# Side-chain replacements in a nanobody designed against a peroxiredoxin

The target was a peroxiredoxin from a Gammaproteobacteria bacterium.

Target sequence: MKTKIEWQEGVHFIANTESGNKIYMDGPIDSGGGNNGARPTEVLISGMGGCTAFDVISIAKYKGIKISNFEIDIEAIRTDSKPSLINKIHLSYRIKSDISNKQDLESIIKLSVKKQCSCCIILSKSVDITHSLEIY

Starting nanobody, numbered sequentially along the chain: QVQLVETGGGLVQPGGSLKLSCAASGSISERTIRGWYRQAPGKQRELVATMLYDEPWISEDSVKGRFTISRDNAKNTVYLQMNSLKPEDTAVYYCNAFELNDSNTQYWGQGTQVTVSS

This is the structural model for those sequences.
Amino acid sequence: MKTKIEWQEGVHFIANTESGNKIYMDGPIDSGGGNNGARPTEVLISGMGGCTAFDVISIAKYKGIKISNFEIDIEAIRTDSKPSLINKIHLSYRIKSDISNKQDLESIIKLSVKKQCSCCIILSKSVDITHSLEIY
Amino acid sequence: QVQLVETGGGLVQPGGSLKLSCAASGSISERTIRGWYRQAPGKQRELVATMLYDEPWISEDSVKGRFTISRDNAKNTVYLQMNSLKPEDTAVYYCNAFELNDSNTQYWGQGTQVTVSS
Repeated sequence: MKTKIEWQEGVHFIANTESGNKIYMDGPIDSGGGNNGARPTEVLISGMGGCTAFDVISIAKYKGIKISNFEIDIEAIRTDSKPSLINKIHLSYRIKSDISNKQDLESIIKLSVKKQCSCCIILSKSVDITHSLEIY
Repeated sequence: QVQLVETGGGLVQPGGSLKLSCAASGSISERTIRGWYRQAPGKQRELVATMLYDEPWISEDSVKGRFTISRDNAKNTVYLQMNSLKPEDTAVYYCNAFELNDSNTQYWGQGTQVTVSS
């Protein structure tokens, strides 16, 4: 897997992925950026969220569990140290599905976060990752 | 390439038991869902049981409490133990492997007939 980071100006970067897609990164205006992209750490936790979302959707489909809407709210907490590190991440899954699927979906989420999602597994070596599920 | 071979089907009386086996040849990762499906005459194929890692799952319908899925990693084999069989369990049983990867690759066995009749 390969990706290429291309400097545009200031602290604005475009990542050109092997799949042919672009990711836009930049800094905040008050810190020398143009705000023309996500912060790099936002991309990191978004990538983790996308990885586990892929697992949950794929496994749910395989099991015949119908999902009509799917969201993950991700909150990351940093240390006060220098450098300031992400040390806690909470994944709040909100899934529109039949309430009878709640236990199955909780099990699928646990499997993704603990065993299947490589991003979650890698980060969990230094980050305390927790999760919750709301069916609506 | 992965090939799945089912064995253990046959004719059994109501209340009897059968144990189906699904051996996989070739390289199958532990990140693969191993499953059993069945298709009764005139019906759509339905999922009966799955195994992902060491976490079994059984369908919520009339098979819960009667069917058990297990695996033997050394033999790359999953089993479906079917107890208290009923005529409604009559179907072709297929094993399945679903690799959770970028393509979500899926493999099917040829199926084994299970017939429950007096």

Every structure and every effect on binding described here was predicted by a model, and none was measured.

## I33->L/L100->F

The first mutant combined I33->L in CDR1 with L100->F in CDR3, and it was less likely to bind, by the model, than the starting design. Both replacements kept hydrophobic side chains, changing the branching of one and enlarging the other. Neither design could be placed reliably on the target, so contacts offered no explanation. The starting design remained the template, the sequence on which the next mutant was built.

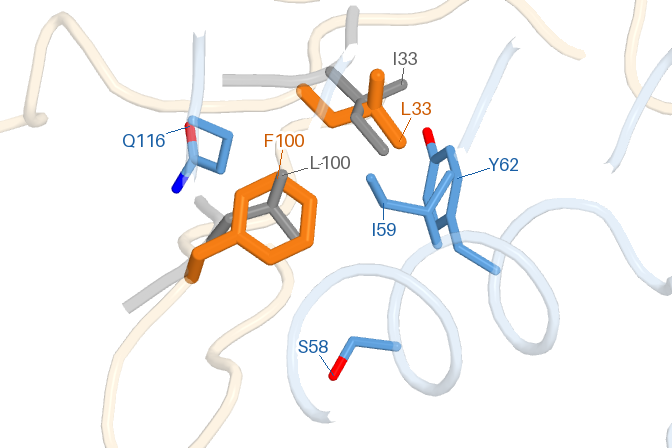
I33->L/L100->F near target S58, I59, Y62 and Q116, with old side chains in gray, new ones in orange and target residues in blue. The close-ups each come from a single predicted structure, whose polar contacts are dashed; the discussion ignores those that don't recur across predictions.

## F98->L/N104->D

Two replacements in CDR3, F98->L/N104->D, were computed to be unfavorable. One removed an aromatic ring and the other added a negative charge. The nanobody's position was still uncertain, which left the cause open, and the template stayed as it was.

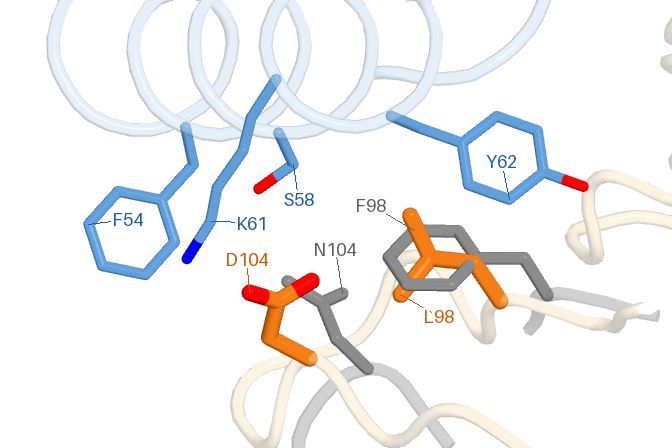
F98->L/N104->D beside target F54, S58, K61 and Y62.

## I33->V/Y53->W/D102->Y

With one replacement in each CDR, I33->V/Y53->W/D102->Y was more likely to bind, by the model, and became the template.

A defined interface now appeared. The nanobody's V33 rested against target Y62, and its Y102 against target F54. W53 lay on target L111 and K115 and formed a hydrogen bond with Q116. Tryptophan plausibly suited this spot because its broad ring can cover a leucine and the hydrocarbon stem of a lysine while still offering a hydrogen-bond donor. The three replacements arrived together, however, so none could take the credit alone.

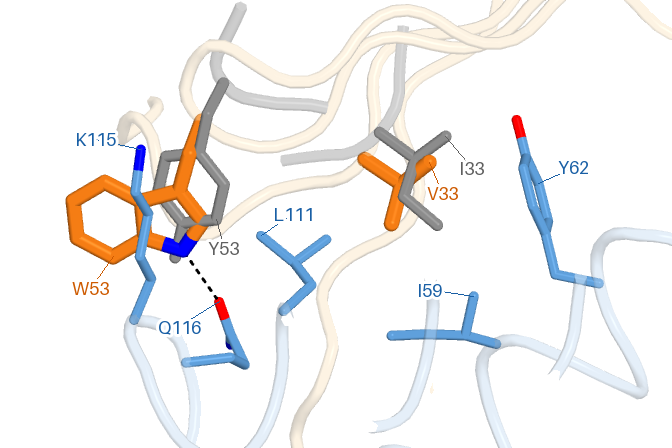
I33->V/Y53->W with target I59, Y62, L111, K115 and Q116.

## T50->G/D54->E/E55->Y

The CDR2 mutant T50->G/D54->E/E55->Y was computed to be favorable, and all three replacements were carried forward.

T50 had touched target Y62 and K63, whereas glycine made no lasting contact. E54 preserved the salt bridge that aspartate had made with target K115. At position 55, glutamate had met only target L111, while tyrosine reached K115 too, and a ring may have been a better neighbor for leucine than a charged group.

Elsewhere, the nanobody's R31 gained a hydrogen bond to the backbone of target Q116, and L47 left target K63. W57 traded a hydrogen bond with target D104 for contact with Y62. The gain belonged to this whole rearrangement.

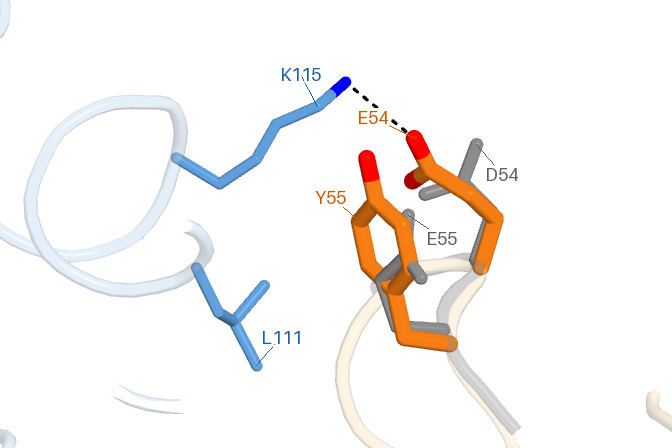
D54->E/E55->Y next to target L111 and K115.

## Y102->A

The single replacement Y102->A made the nanobody far less likely to bind, by the model, and was discarded. The tyrosine had lain against target F54, and with alanine the model no longer settled on a binding arrangement. Since nothing else had changed, this pointed to the aromatic contact as an important support, one that a methyl group was probably too small to supply.

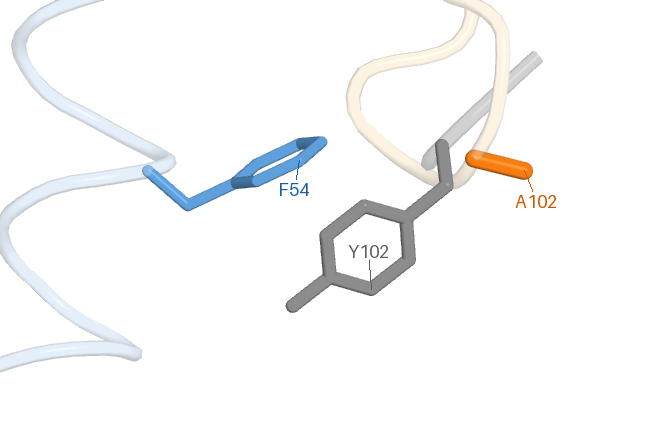
Y102->A opposite target F54.

## Y55->F/N96->L/L100->I

Y55->F/N96->L/L100->I was computed to be strongly unfavorable, leaving the template unchanged. Y55 had covered target L111 and K115, N96 had hydrogen-bonded to target Y62, and L100 had sat among target S58, I59 and Q116. The mutant had no dependable placement. A leucine side chain cannot hydrogen-bond as asparagine does, but the missing hydroxyl at 55 or the altered branching at 100 could also have mattered.

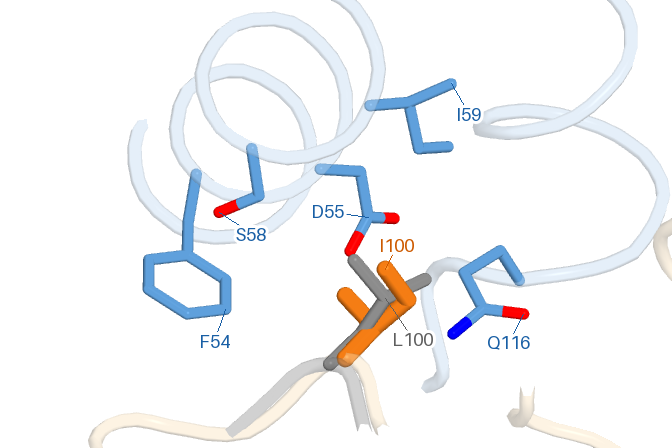
L100->I among target F54, D55, S58, I59 and Q116.

## L52->Y/Y55->P/F98->H

By the model, binding was much less likely after L52->Y/Y55->P/F98->H, and the mutant was dropped. In the template, L52 touched target I59 and L111, Y55 touched L111 and K115, and F98 touched Y62. Afterwards, no clear complex emerged. Tyrosine may have crowded the leucine's site, proline may have distorted CDR2, and histidine made a hydrophobic contact more polar. These possibilities could not be separated.

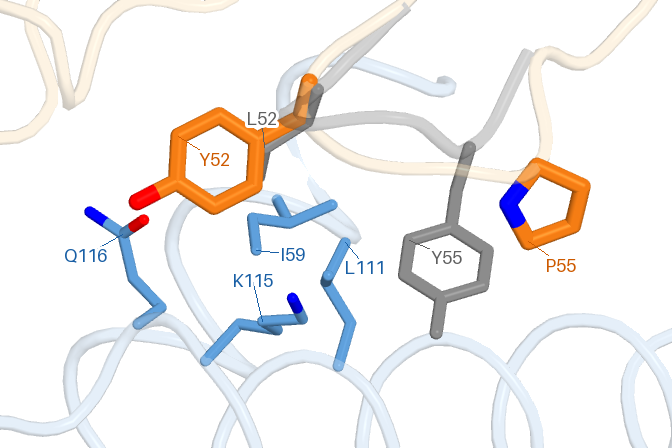
L52->Y/Y55->P laid onto the earlier design's pose, with target I59, L111, K115 and Q116.

## P56->S

On its own, P56->S in CDR2 was computed to be favorable, and it joined the template. Neither proline nor serine made a persistent contact with the target, but the neighboring Y55 gained a hydrogen bond to target K63. Proline restricts the backbone, so removing it may have let the loop present that tyrosine better. The benefit thus appeared to be indirect.

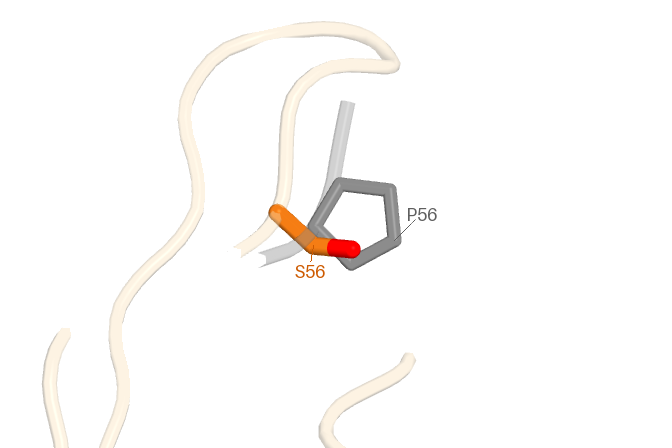
P56->S, with no target residue near enough to be drawn.

## L100->F

Tried alone, L100->F left the nanobody less likely to bind, by the model, so leucine stayed. Both side chains met target S58 and I59, but phenylalanine touched Y62 in place of Q116. The framework residue Y37 also switched from packing against target Y62 to hydrogen-bonding with it. The larger, flatter side chain seemed to fit this site less well, in keeping with the first mutant, which also contained it.

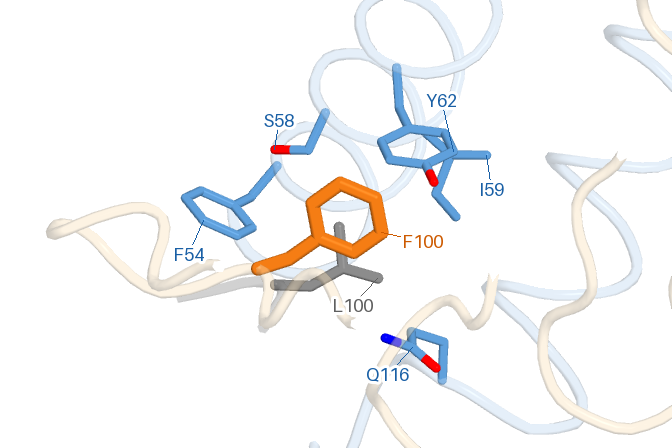
L100->F surrounded by target F54, S58, I59, Y62 and Q116.

## G50->T/W53->F/Y55->V

The computed effect of G50->T/W53->F/Y55->V was highly unfavorable, and none of it was kept.

Restoring T50 brought back contact with target Y62. F53 still lay on target L111 and K115 and touched Q116, but lacked tryptophan's hydrogen bond. Y55 had by now spanned target S107, I108 and L111 while bonding to K63, and valine retained only L111. The backbone of R31 also lost its hydrogen bond to target Q116, and W57 moved from target Y62 to S107. New packing by the nanobody's N96 and F98 apparently could not offset the smaller CDR2 side chains and lost hydrogen bonds.

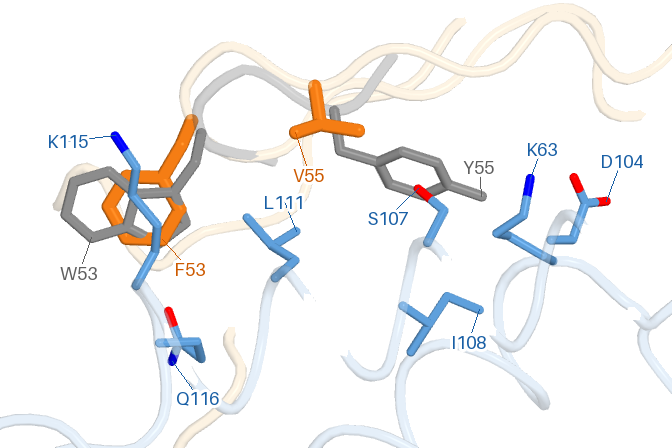
W53->F/Y55->V facing target K63, S107, I108, L111, K115 and Q116.

## V33->K/N101->Y

The mutant V33->K/N101->Y was far less likely to bind than the template, by the model, and was set aside. V33 had rested on target Y62, while N101 had only grazed target F54. With both replaced, the nanobody's position became uncertain. A long, charged lysine was plausibly a poor substitute for a compact hydrophobic group, although the added bulk at 101 could have contributed.

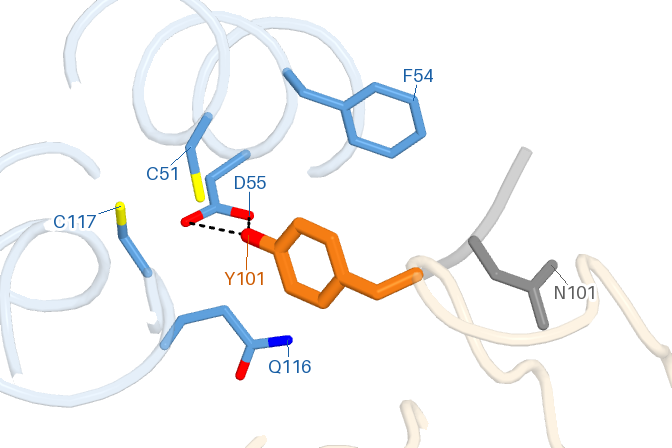
N101->Y near target C51, F54, D55, Q116 and C117.

## L52->G/Y55->A/L100->N

Together, L52->G/Y55->A/L100->N were computed to be very unfavorable, and the template was retained. Both leucines had contacted target I59 and Q116, and Y55 had stretched along target S107, I108 and L111. The replacements cut back two side chains and made the third polar, and the model found no convincing complex. The loss of so much hydrophobic surface was the likeliest reason.

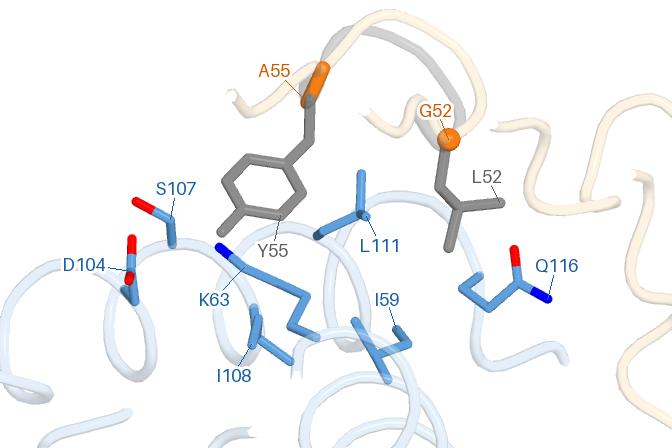
L52->G/Y55->A laid onto the earlier design's pose, with target I59, K63, S107, I108, L111 and Q116.

## V33->G/L52->E/W53->L

V33->G/L52->E/W53->L made binding much less likely, by the model, and was not adopted. G33 gave up valine's contact with target Y62. E52 kept target L111 but lost I59 and Q116, bringing a charge to a largely hydrophobic patch. L53 still met target L111 and K115, without the hydrogen bond to Q116. R31 also let go of Q116 and bonded to the backbone of target K115 instead. This broad retreat from Q116 may have accounted for part of the cost.

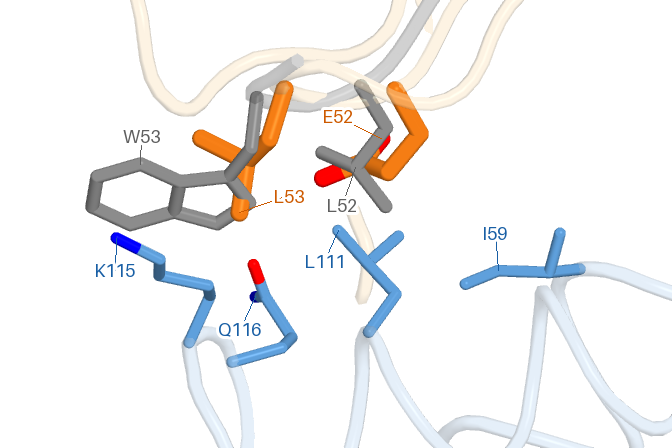
L52->E/W53->L against target I59, L111, K115 and Q116.

## Y55->V

As a lone replacement, Y55->V was computed to be unfavorable, so tyrosine remained. Valine held on to target L111 but lost S107, I108 and the hydrogen bond to K63, suggesting that this position needed reach and perhaps a polar tip. The penalty was smaller than for G50->T/W53->F/Y55->V, which implied that one or both of the other replacements had added to that loss.

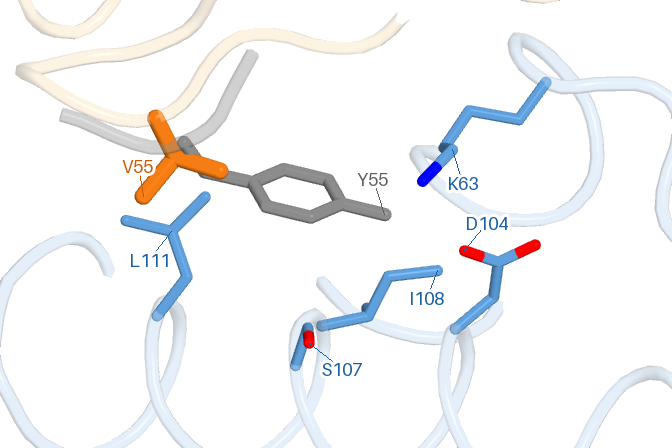
Y55->V alongside target K63, D104, S107, I108 and L111.

## L52->I/F98->L

The pair L52->I/F98->L gave a nanobody that was more likely to bind, by the model, and it became the template.

I52 kept target I59 and L111 while releasing Q116, and L98 touched target Y62 as phenylalanine had. The new contacts arose elsewhere: the backbone of G35 hydrogen-bonded to target Y62, Y55 bonded to target D104, and the nanobody's own N104 met target F54. L100 lost target S58. The reshaped side chains may have let the surfaces settle together differently. F98->L had earlier been part of an unfavorable pair, but with another partner and template, so its own effect remained unknown.

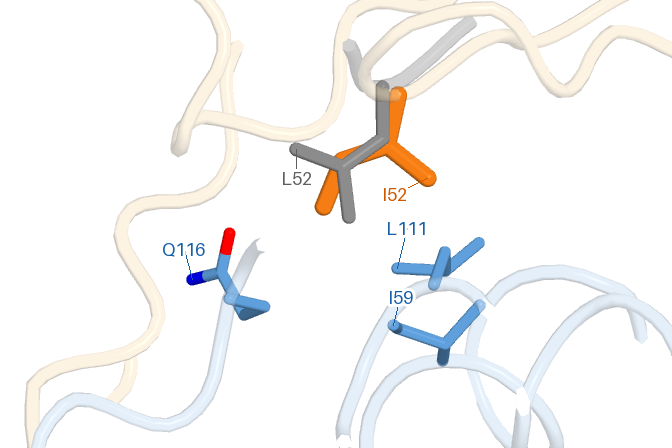
L52->I beside target I59, L111 and Q116.

## G35->I

In CDR1, G35->I was computed to be unfavorable, and glycine was kept. Isoleucine lay against target Y62, but the backbone hydrogen bond to that residue disappeared, as did its contacts with the nanobody's V33, Y37 and L47. Y55 gained some packing against target K63. Glycine had probably left room for the target's ring, and filling that space displaced it from its other partners.

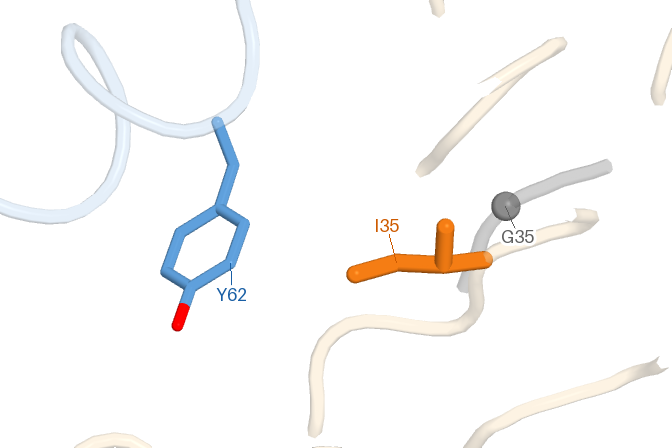
G35->I next to target Y62.

## The final design

The best design overall was the template produced by L52->I/F98->L. Relative to the start, it carried I33->V/T50->G/L52->I/Y53->W/D54->E/E55->Y/P56->S/F98->L/D102->Y. It was far more likely to bind, by the model, although confidence in its predicted interface was only moderate.

Final sequence: QVQLVETGGGLVQPGGSLKLSCAASGSISERTVRGWYRQAPGKQRELVAGMIWEYSWISEDSVKGRFTISRDNAKNTVYLQMNSLKPEDTAVYYCNALELNYSNTQYWGQGTQVTVSS

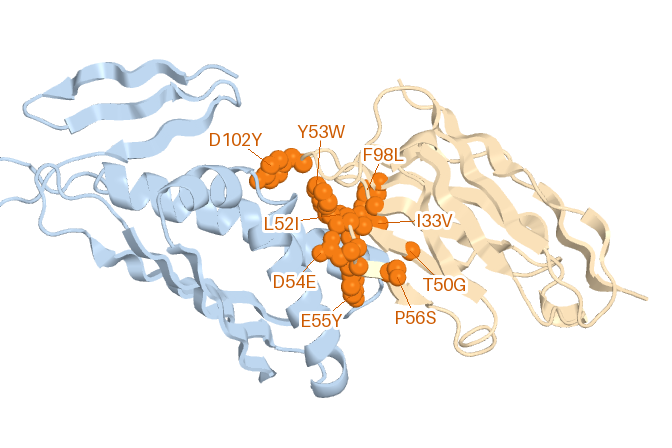
The whole final complex, with the target in pale blue, the nanobody in pale orange and side chains that differ from the start as orange spheres.

## What this target wanted from a binder

The predictions favored a pocket for target Y62, lined by the nanobody's V33, Y37, L47, W57 and L98, with hydrogen bonds from N96 and the backbone of G35. Beside it, they favored medium-sized aliphatic residues at 52 and 100 against target I59, and an aromatic residue at 102 against target F54.

In CDR2, they favored large rings able to form hydrogen bonds. W53 covered target L111 and K115 and joined R31 in holding Q116, while Y55 lay on target S107 and I108 and bonded to K63 and D104. An acidic residue at 54 paired with target K115, and serine was preferred to proline at 56.

The clearest things to avoid, each computed to be unfavorable alone, were shrinking Y102 or Y55, enlarging L100 to phenylalanine, and filling the space at G35. Charges at 33 or 52 and smaller side chains at 53 were also disfavored, though only tested in combination with other replacements.